The target was a flagellar protein from Bacillus.

Target sequence: MVSSLGNCPKCGKLYLKVRKICDACFEKQEEDFRKVSSYLWDHPGCSMKELSEGTDVSTSQIRQFIMENRILIGQFSNLSYPCDSCGKPIKHGRTCPSCLKNVRELAQTIEFEKQKEKEEKDRPSSYKIYRD

Starting binder: SEKIREFAELMERSFREQGREEDARRFRRFAEAFERGDYREMERIAEKIEDPAARTLFWQSYWFLKKGAPDPERFERIFREAQRALYYSWLARQ

A model of the two together, with the target as the first chain:
Amino acid sequence: MVSSLGNCPKCGKLYLKVRKICDACFEKQEEDFRKVSSYLWDHPGCSMKELSEGTDVSTSQIRQFIMENRILIGQFSNLSYPCDSCGKPIKHGRTCPSCLKNVRELAQTIEFEKQKEKEEKDRPSSYKIYRD
Amino acid sequence: SEKIREFAELMERSFREQGREEDARRFRRFAEAFERGDYREMERIAEKIEDPAARTLFWQSYWFLKKGAPDPERFERIFREAQRALYYSWLARQ
Repeated sequence: MVSSLGNCPKCGKLYLKVRKICDACFEKQEEDFRKVSSYLWDHPGCSMKELSEGTDVSTSQIRQFIMENRILIGQFSNLSYPCDSCGKPIKHGRTCPSCLKNVRELAQTIEFEKQKEKEEKDRPSSYKIYRD
Repeated sequence: SEKIREFAELMERSFREQGREEDARRFRRFAEAFERGDYREMERIAEKIEDPAARTLFWQSYWFLKKGAPDPERFERIFREAQRALYYSWLARQ
């Protein structure tokens, strides 16, 4: 299957979409990964600010590595990043457990309303009209 | 060395117990590359790992082999966290 052309979301350049970013941005991202992982090995007590400054890698990129489970920070006591929803410090994922609970409750409500609507549609009617 | 081969055998067994034969073979090649000082090949092997948890174990092993572990208890906890992530990734595939 031939991939289509698209614009790299990191740099805007046109590229063949065999990956989520162009080759140049991918190579930069992998170099950044090596710098971050090497620094963490040497400085396990570092903060996010120290890690970012010591490697010249943005905190946004470091967060991405952590959220993708490329870097596990459970044993790095001074590392965390803010929950997308509430800003509470977390060490993995995008949202803290309490914010995720709110999303789960909403999803359950939506499923309940969908099931309720399905039951009303399936209920027999003596006066059914002649639509399909 | 004998210690490197023992480490490699431990990791290979761990991968094979989860049905990850290709990752086990990759780790053997990875350890052999270290013994030759071929760090570029080690990085290439680690970059090809598709499962993020397995990839993390390769990169942690890379830094361990190159830099050692001045704090062995911290290294053990870091390594165990990665092995736990690998196990959960395996469960998700069942």

Every structure described here, and every gain or loss in binding, was a computational estimate rather than a measurement.

## Round 1: E43I and R77H

The binder's Glu43, in helix 3, only grazed target Arg34, while its Arg77, in helix 5, lay against target Gln75 and hydrogen-bonded to it. The E43I and R77H variant was predicted to bind far less tightly than the starting design. It gave no reliable pose. Histidine may have been too short to reach Gln75, but the effects of the two swaps could not be separated.

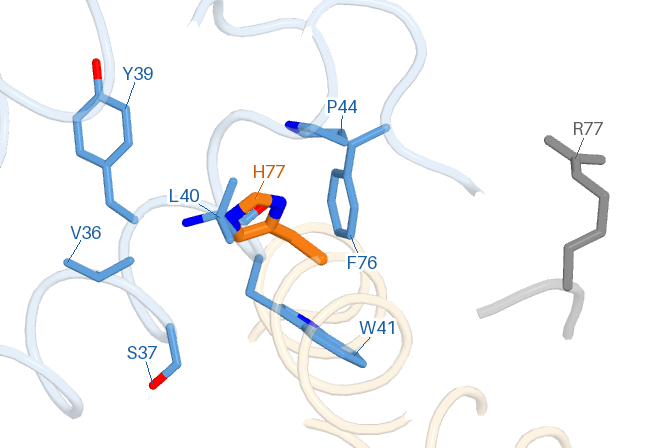
R77H near target Ser37, Trp41, Pro44 and Phe76, with the old side chain gray, the new one orange and target residues blue. Here and below, any dashes link polar atoms that lie close in one sampled model; the discussion ignores those that don't recur across predictions.

## Round 2: W63F

Trp63, in binder helix 4, rested on target Ser37, Ser38 and Trp41 and hydrogen-bonded to Ser37. When W63F was introduced into the starting design, predicted binding weakened. The variant's placement was uncertain, but phenylalanine is smaller and lacks the indole NH, so it probably gave up both packing and the hydrogen bond.

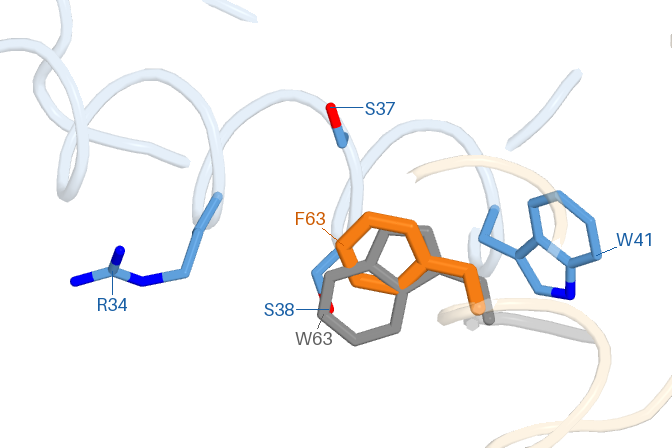
W63F beside target Arg34, Ser37, Ser38 and Trp41.

## Round 3: R74E

R74E reversed the charge of a helix 5 residue that touched target Pro44 and hydrogen-bonded to the backbone of target Gln75. Computed affinity fell sharply below that of the starting design, and no dependable complex emerged. Glutamate is shorter than arginine and cannot donate a hydrogen bond to a backbone carbonyl, which may explain the loss.

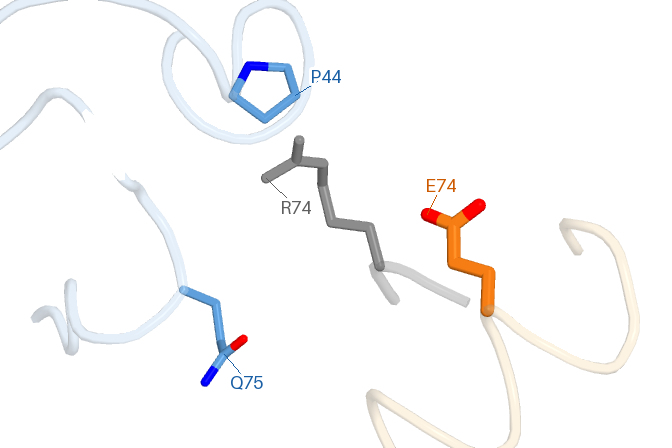
R74E with target Pro44 and Gln75.

## Round 4: T56S

The binder's Thr56, in helix 4, met a target loop, bonding to the backbone of Asn69 and Arg70 and leaning on Leu72. In predicted binding, T56S underperformed the starting design. Its contacts could not be assigned with confidence. Serine keeps the hydroxyl but lacks the methyl group, which in this setting may have supplied packing or oriented the hydroxyl.

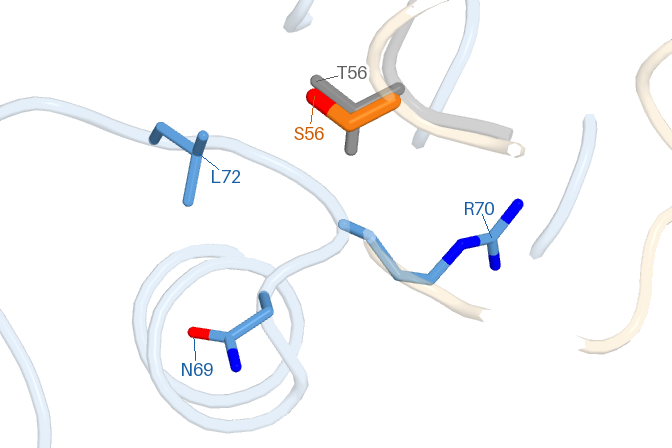
T56S beside target Asn69, Arg70 and Leu72.

## Round 5: R55H and W59I

In binder helix 4, Arg55 lay near the like charge of target Arg70, and Trp59 covered target Phe33 and Arg34. Compared with the starting design, R55H with W59I produced much looser modelled binding and no trustworthy pose. Losing the broad indole surface could have outweighed any relief of charge repulsion, although neither swap was tested alone.

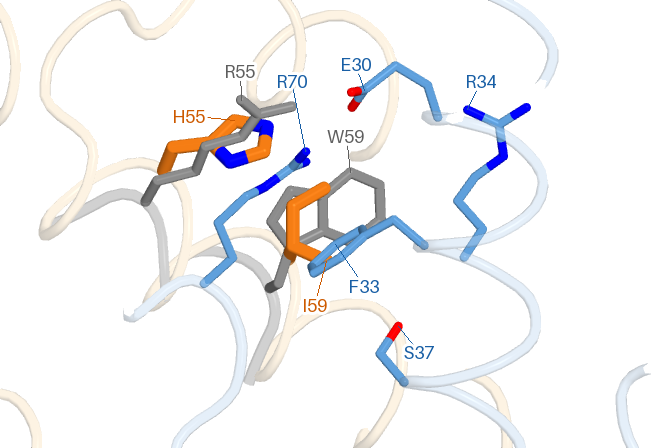
R55H and W59I near target Glu30, Phe33, Arg34, Ser37 and Arg70.

## Round 6: G68L

Gly68, in the loop after binder helix 4, hydrogen-bonded through its backbone to target Trp41. The prediction for G68L was a large loss of binding relative to the starting design, with the pose unresolved. Glycine adopts backbone angles that are costly for other residues, so leucine may have distorted the turn.

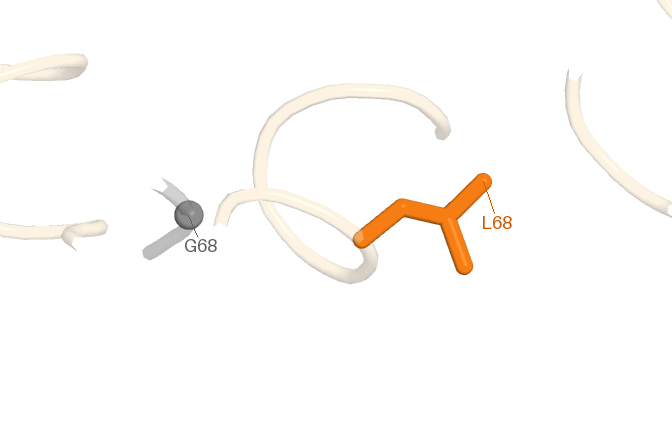
G68L, with no target residue close enough to be drawn.

## Round 7: W63Y

W63Y placed a phenol where the binder's indole had bonded to target Ser37 and contacted Ser38 and Trp41. This variant was expected to bind much less tightly than the starting design, and it could not be placed reliably. Since tyrosine can donate a hydrogen bond yet fared worse than phenylalanine, the site seemed to favor tryptophan's particular shape and donor position.

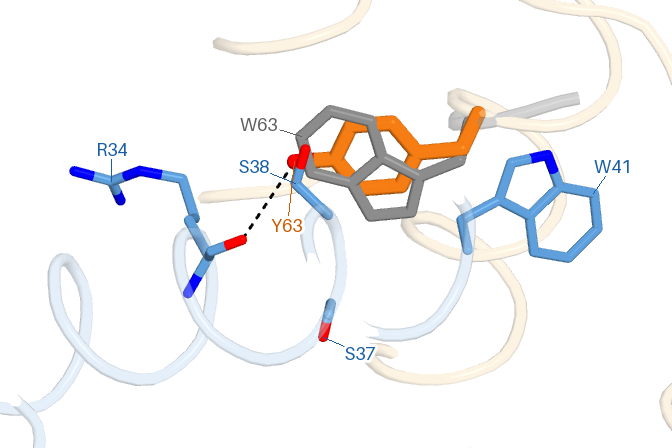
W63Y beside target Arg34, Ser37, Ser38 and Trp41.

## Round 8: F75I and I78M

In binder helix 5, Phe75 sat against target Trp41, and Ile78 against target Gln75 and Phe76. When F75I and I78M were introduced into the starting design, computed binding weakened greatly and no convincing pose remained. Both replacements were hydrophobic, suggesting that shape mattered at one or both positions.

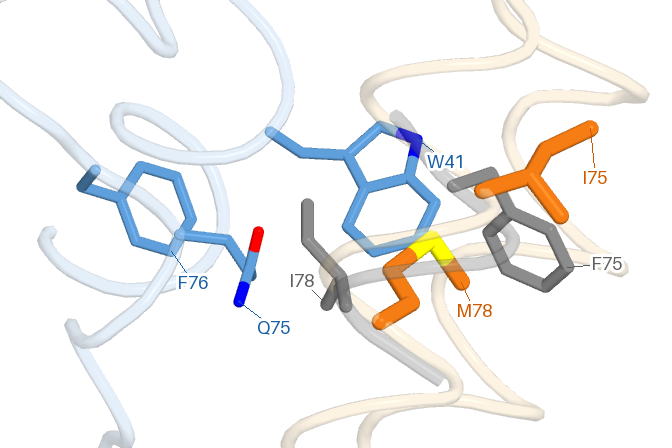
F75I and I78M with target Trp41, Gln75 and Phe76.

## Round 9: T56S and Q60N

T56S and Q60N each removed one carbon from a side chain in binder helix 4. Thr56 had engaged target Asn69, Arg70 and Leu72, while Gln60 had rested on target Trp41. Predicted affinity rose far above that of the starting design, and the variant became the best design so far.

The binder shifted on the target. Ser56 lay against target Phe33 and Arg70, hydrogen-bonding to the latter. Asn60 bonded to target Trp41 and the Arg70 backbone, and touched Leu72. Elsewhere, binder Pro52 reached target Phe26, Ile78 met target Trp41, and Glu81 bonded to target Gln75. Binder Arg55 moved away from the like charge of target Arg70, although Glu47 lost its salt bridge to target Arg34 and Trp59 left target Phe33.

Because T56S alone had been unfavorable, the gain appeared to require Asn60, whether by itself or together with Ser56. Its shorter amide may have been well placed to bridge the target's helix and loop.

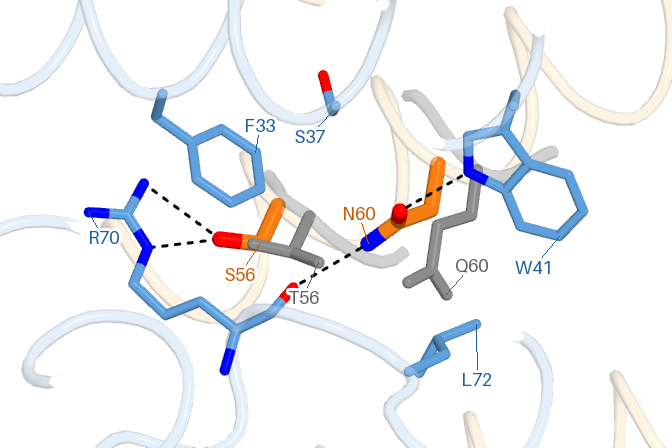
T56S and Q60N among target Phe33, Ser37, Trp41, Arg70 and Leu72.

## Round 10: R74V

With Ser56 and Asn60 carried forward, binder Arg74 still hydrogen-bonded to target Gln75. R74V fell far behind the best design so far in predicted binding and gave no credible pose. Valine's side chain cannot form that bond, so this result, like that of R74E, suggested a need for a long donor.

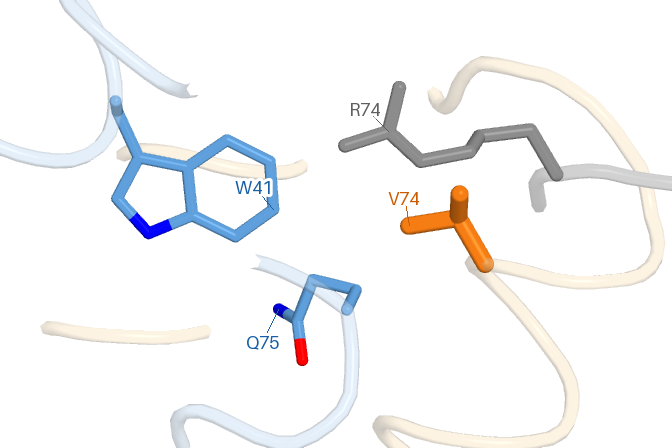
R74V near target Trp41 and Gln75.

## Round 11: R77A and E81R

In binder helix 5, Arg77 now only brushed target Gln75. Glu81 lay on target Leu72 and Gly74, bonding to Gln75 and to the backbone of Ile73 and Gly74. Together, R77A and E81R produced looser computed binding than the best design so far.

In a shifted pose, Ala77 made no consistent contact and Arg81 met target His92 instead. The loss of the glutamate's hydrogen bonds was a plausible cause, although R77A could also have contributed.

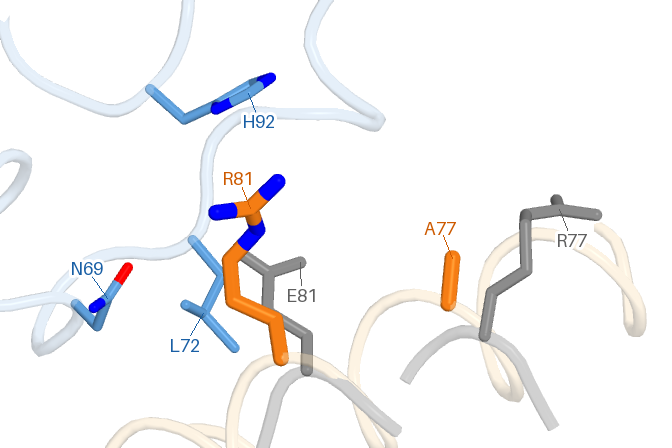
R77A and E81R with target Asn69, Leu72 and His92.

## Round 12: S56Y and W63V

Binder Ser56 fitted against target Phe33 and Arg70, and Trp63 against target Ser37, Ser38 and Trp41. The prediction for S56Y with W63V was a heavy loss against the best design so far, with the binding geometry left uncertain. Tyrosine may have crowded a small site, valine may have left a large one unfilled, or both.

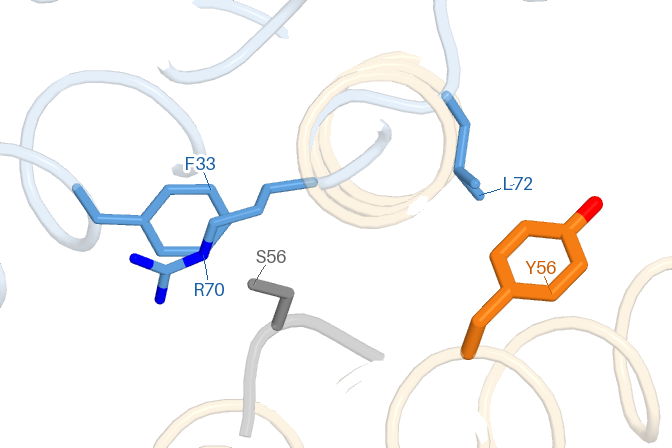
S56Y beside target Phe33, Arg70 and Leu72.

## Round 13: A85V

Ala85, in binder helix 5, made only glancing contact with target Asn69 and Leu72. The A85V variant was predicted to bind far less tightly than the best design so far.

Val85 settled against Asn69, but binder Pro52 lost target Phe26 and Arg55 again approached target Arg70, while Trp59 regained target Phe33. These modest changes did not clearly explain so large a loss, to which valine's lower helix propensity may have contributed.

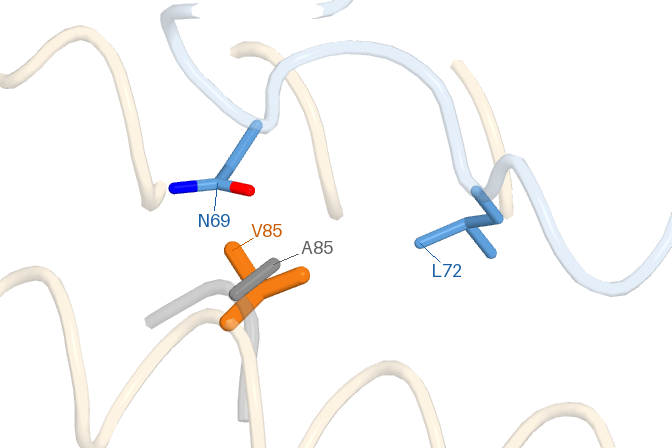
A85V beside target Asn69 and Leu72.

## Round 14: F64D

Phe64, in binder helix 4, was one of several residues surrounding target Trp41. When F64D was introduced into the best design so far, modelled binding weakened severely, and the complex was poorly defined. Aspartate probably removed aromatic packing while placing a charge where it would be costly to bury.

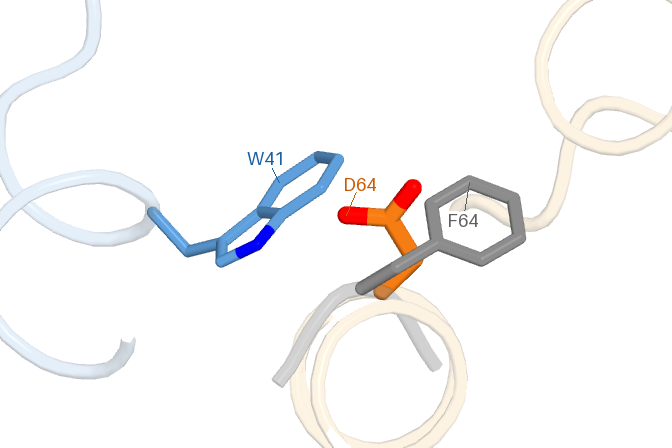
F64D next to target Trp41.

## Round 15: W59F and W63F

W59F and W63F shrank two rings in binder helix 4, the first resting on target Arg34 and the second on target Ser37, Ser38 and Trp41. Computed affinity dropped far below that of the best design so far.

The binder moved, leaving Phe59 scarcely in contact with target Arg70 and Phe63 just reaching Trp41, without the hydrogen bond to Ser37. Aromatic character alone was apparently insufficient to replace the pair of tryptophans.

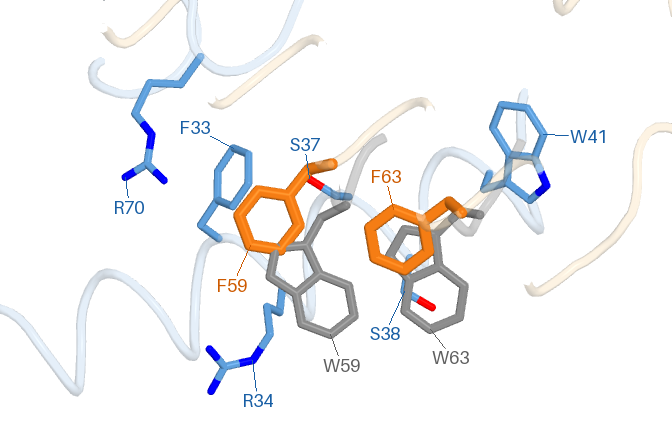
W59F and W63F among target Phe33, Arg34, Ser37, Ser38, Trp41 and Arg70.

## Round 16: I78V

Ile78, in binder helix 5, contacted target Trp41 and Gln75. In predicted binding, I78V outperformed the best design so far, and it was carried forward with T56S and Q60N.

Val78 kept the contact with Gln75 but no longer reached Trp41, so no new interaction explained the gain. The smaller branched side chain may have eased crowding beside the target's indole.

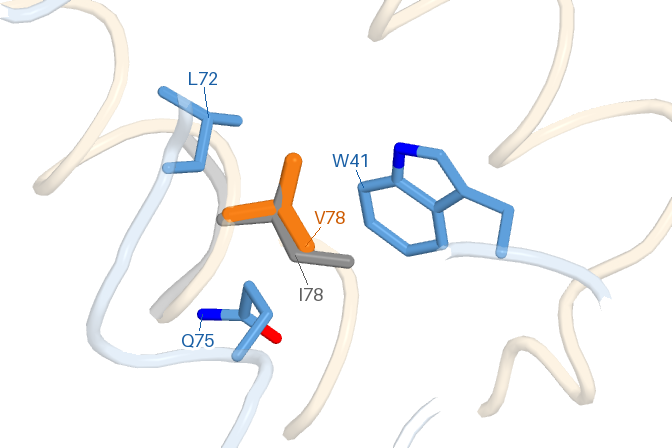
I78V near target Trp41, Leu72 and Gln75.

## Round 17: R74K and A85E

Binder Arg74 hydrogen-bonded to target Gln75, while Ala85 lay just within reach of target Asn69 and Leu72. Compared with the best design so far, R74K with A85E produced looser predicted binding.

The pose changed, with Lys74 lying against target Gly74 and Gln75 without the hydrogen bond, and Glu85 bonding to Asn69. Binder Asn60 lost its bond to target Trp41, and Val78 and Glu81 lost their packing against target Gln75 and Leu72, respectively. The new contacts seemingly failed to offset these losses, though neither swap could be singled out.

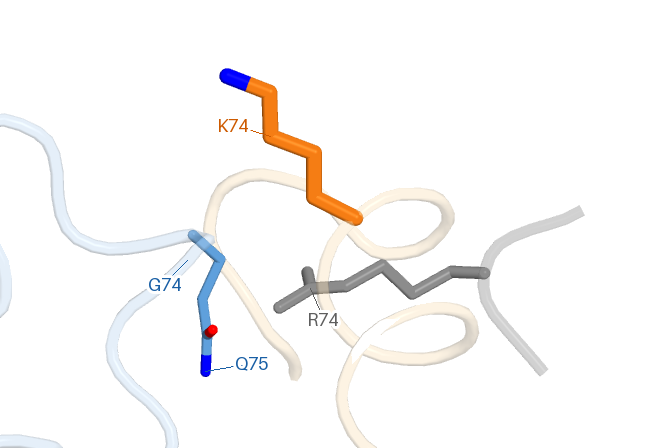
R74K beside target Gly74 and Gln75.

## The final design

The best design overall came from round 16. It carried T56S, Q60N and I78V, had a confidently modelled interface, and was predicted to bind far more tightly than the starting design.

Final binder: SEKIREFAELMERSFREQGREEDARRFRRFAEAFERGDYREMERIAEKIEDPAARSLFWNSYWFLKKGAPDPERFERVFREAQRALYYSWLARQ

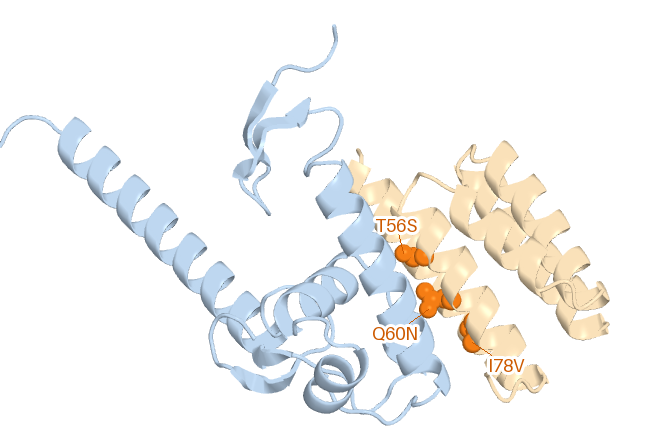
The whole final complex, with the target pale blue, the binder pale orange and the side chains changed by T56S, Q60N and I78V as orange spheres.

The predictions favored a binder whose helix 4 surrounded target Trp41, with a short amide at position 60, tryptophan at 63 and phenylalanine at 64. A small hydroxyl side chain at 56 suited target Phe33 and Arg70, although serine was favorable only alongside Asn60. Binder Trp59 covered target Arg34, and Lys67, which was never varied, formed a salt bridge with target Asp42. Glycine was preferred at 68 in the following loop.

Along binder helix 5, which faced the target's Asn69 to Gln75 segment, the predictions favored a long hydrogen-bond donor, arginine, at 74, a compact hydrophobic valine at 78 and a small alanine at 85. An acceptor such as glutamate at 81 also appeared useful, though the evidence there, as at 59, came only from paired swaps.

The predictions argued against shrinking the interface tryptophans, placing an acidic residue at 64 or 74, or enlarging the small residues at 68 and 85. The favorable swaps each trimmed a single carbon while keeping the side chain's chemistry and leaving the large aromatic contacts in place.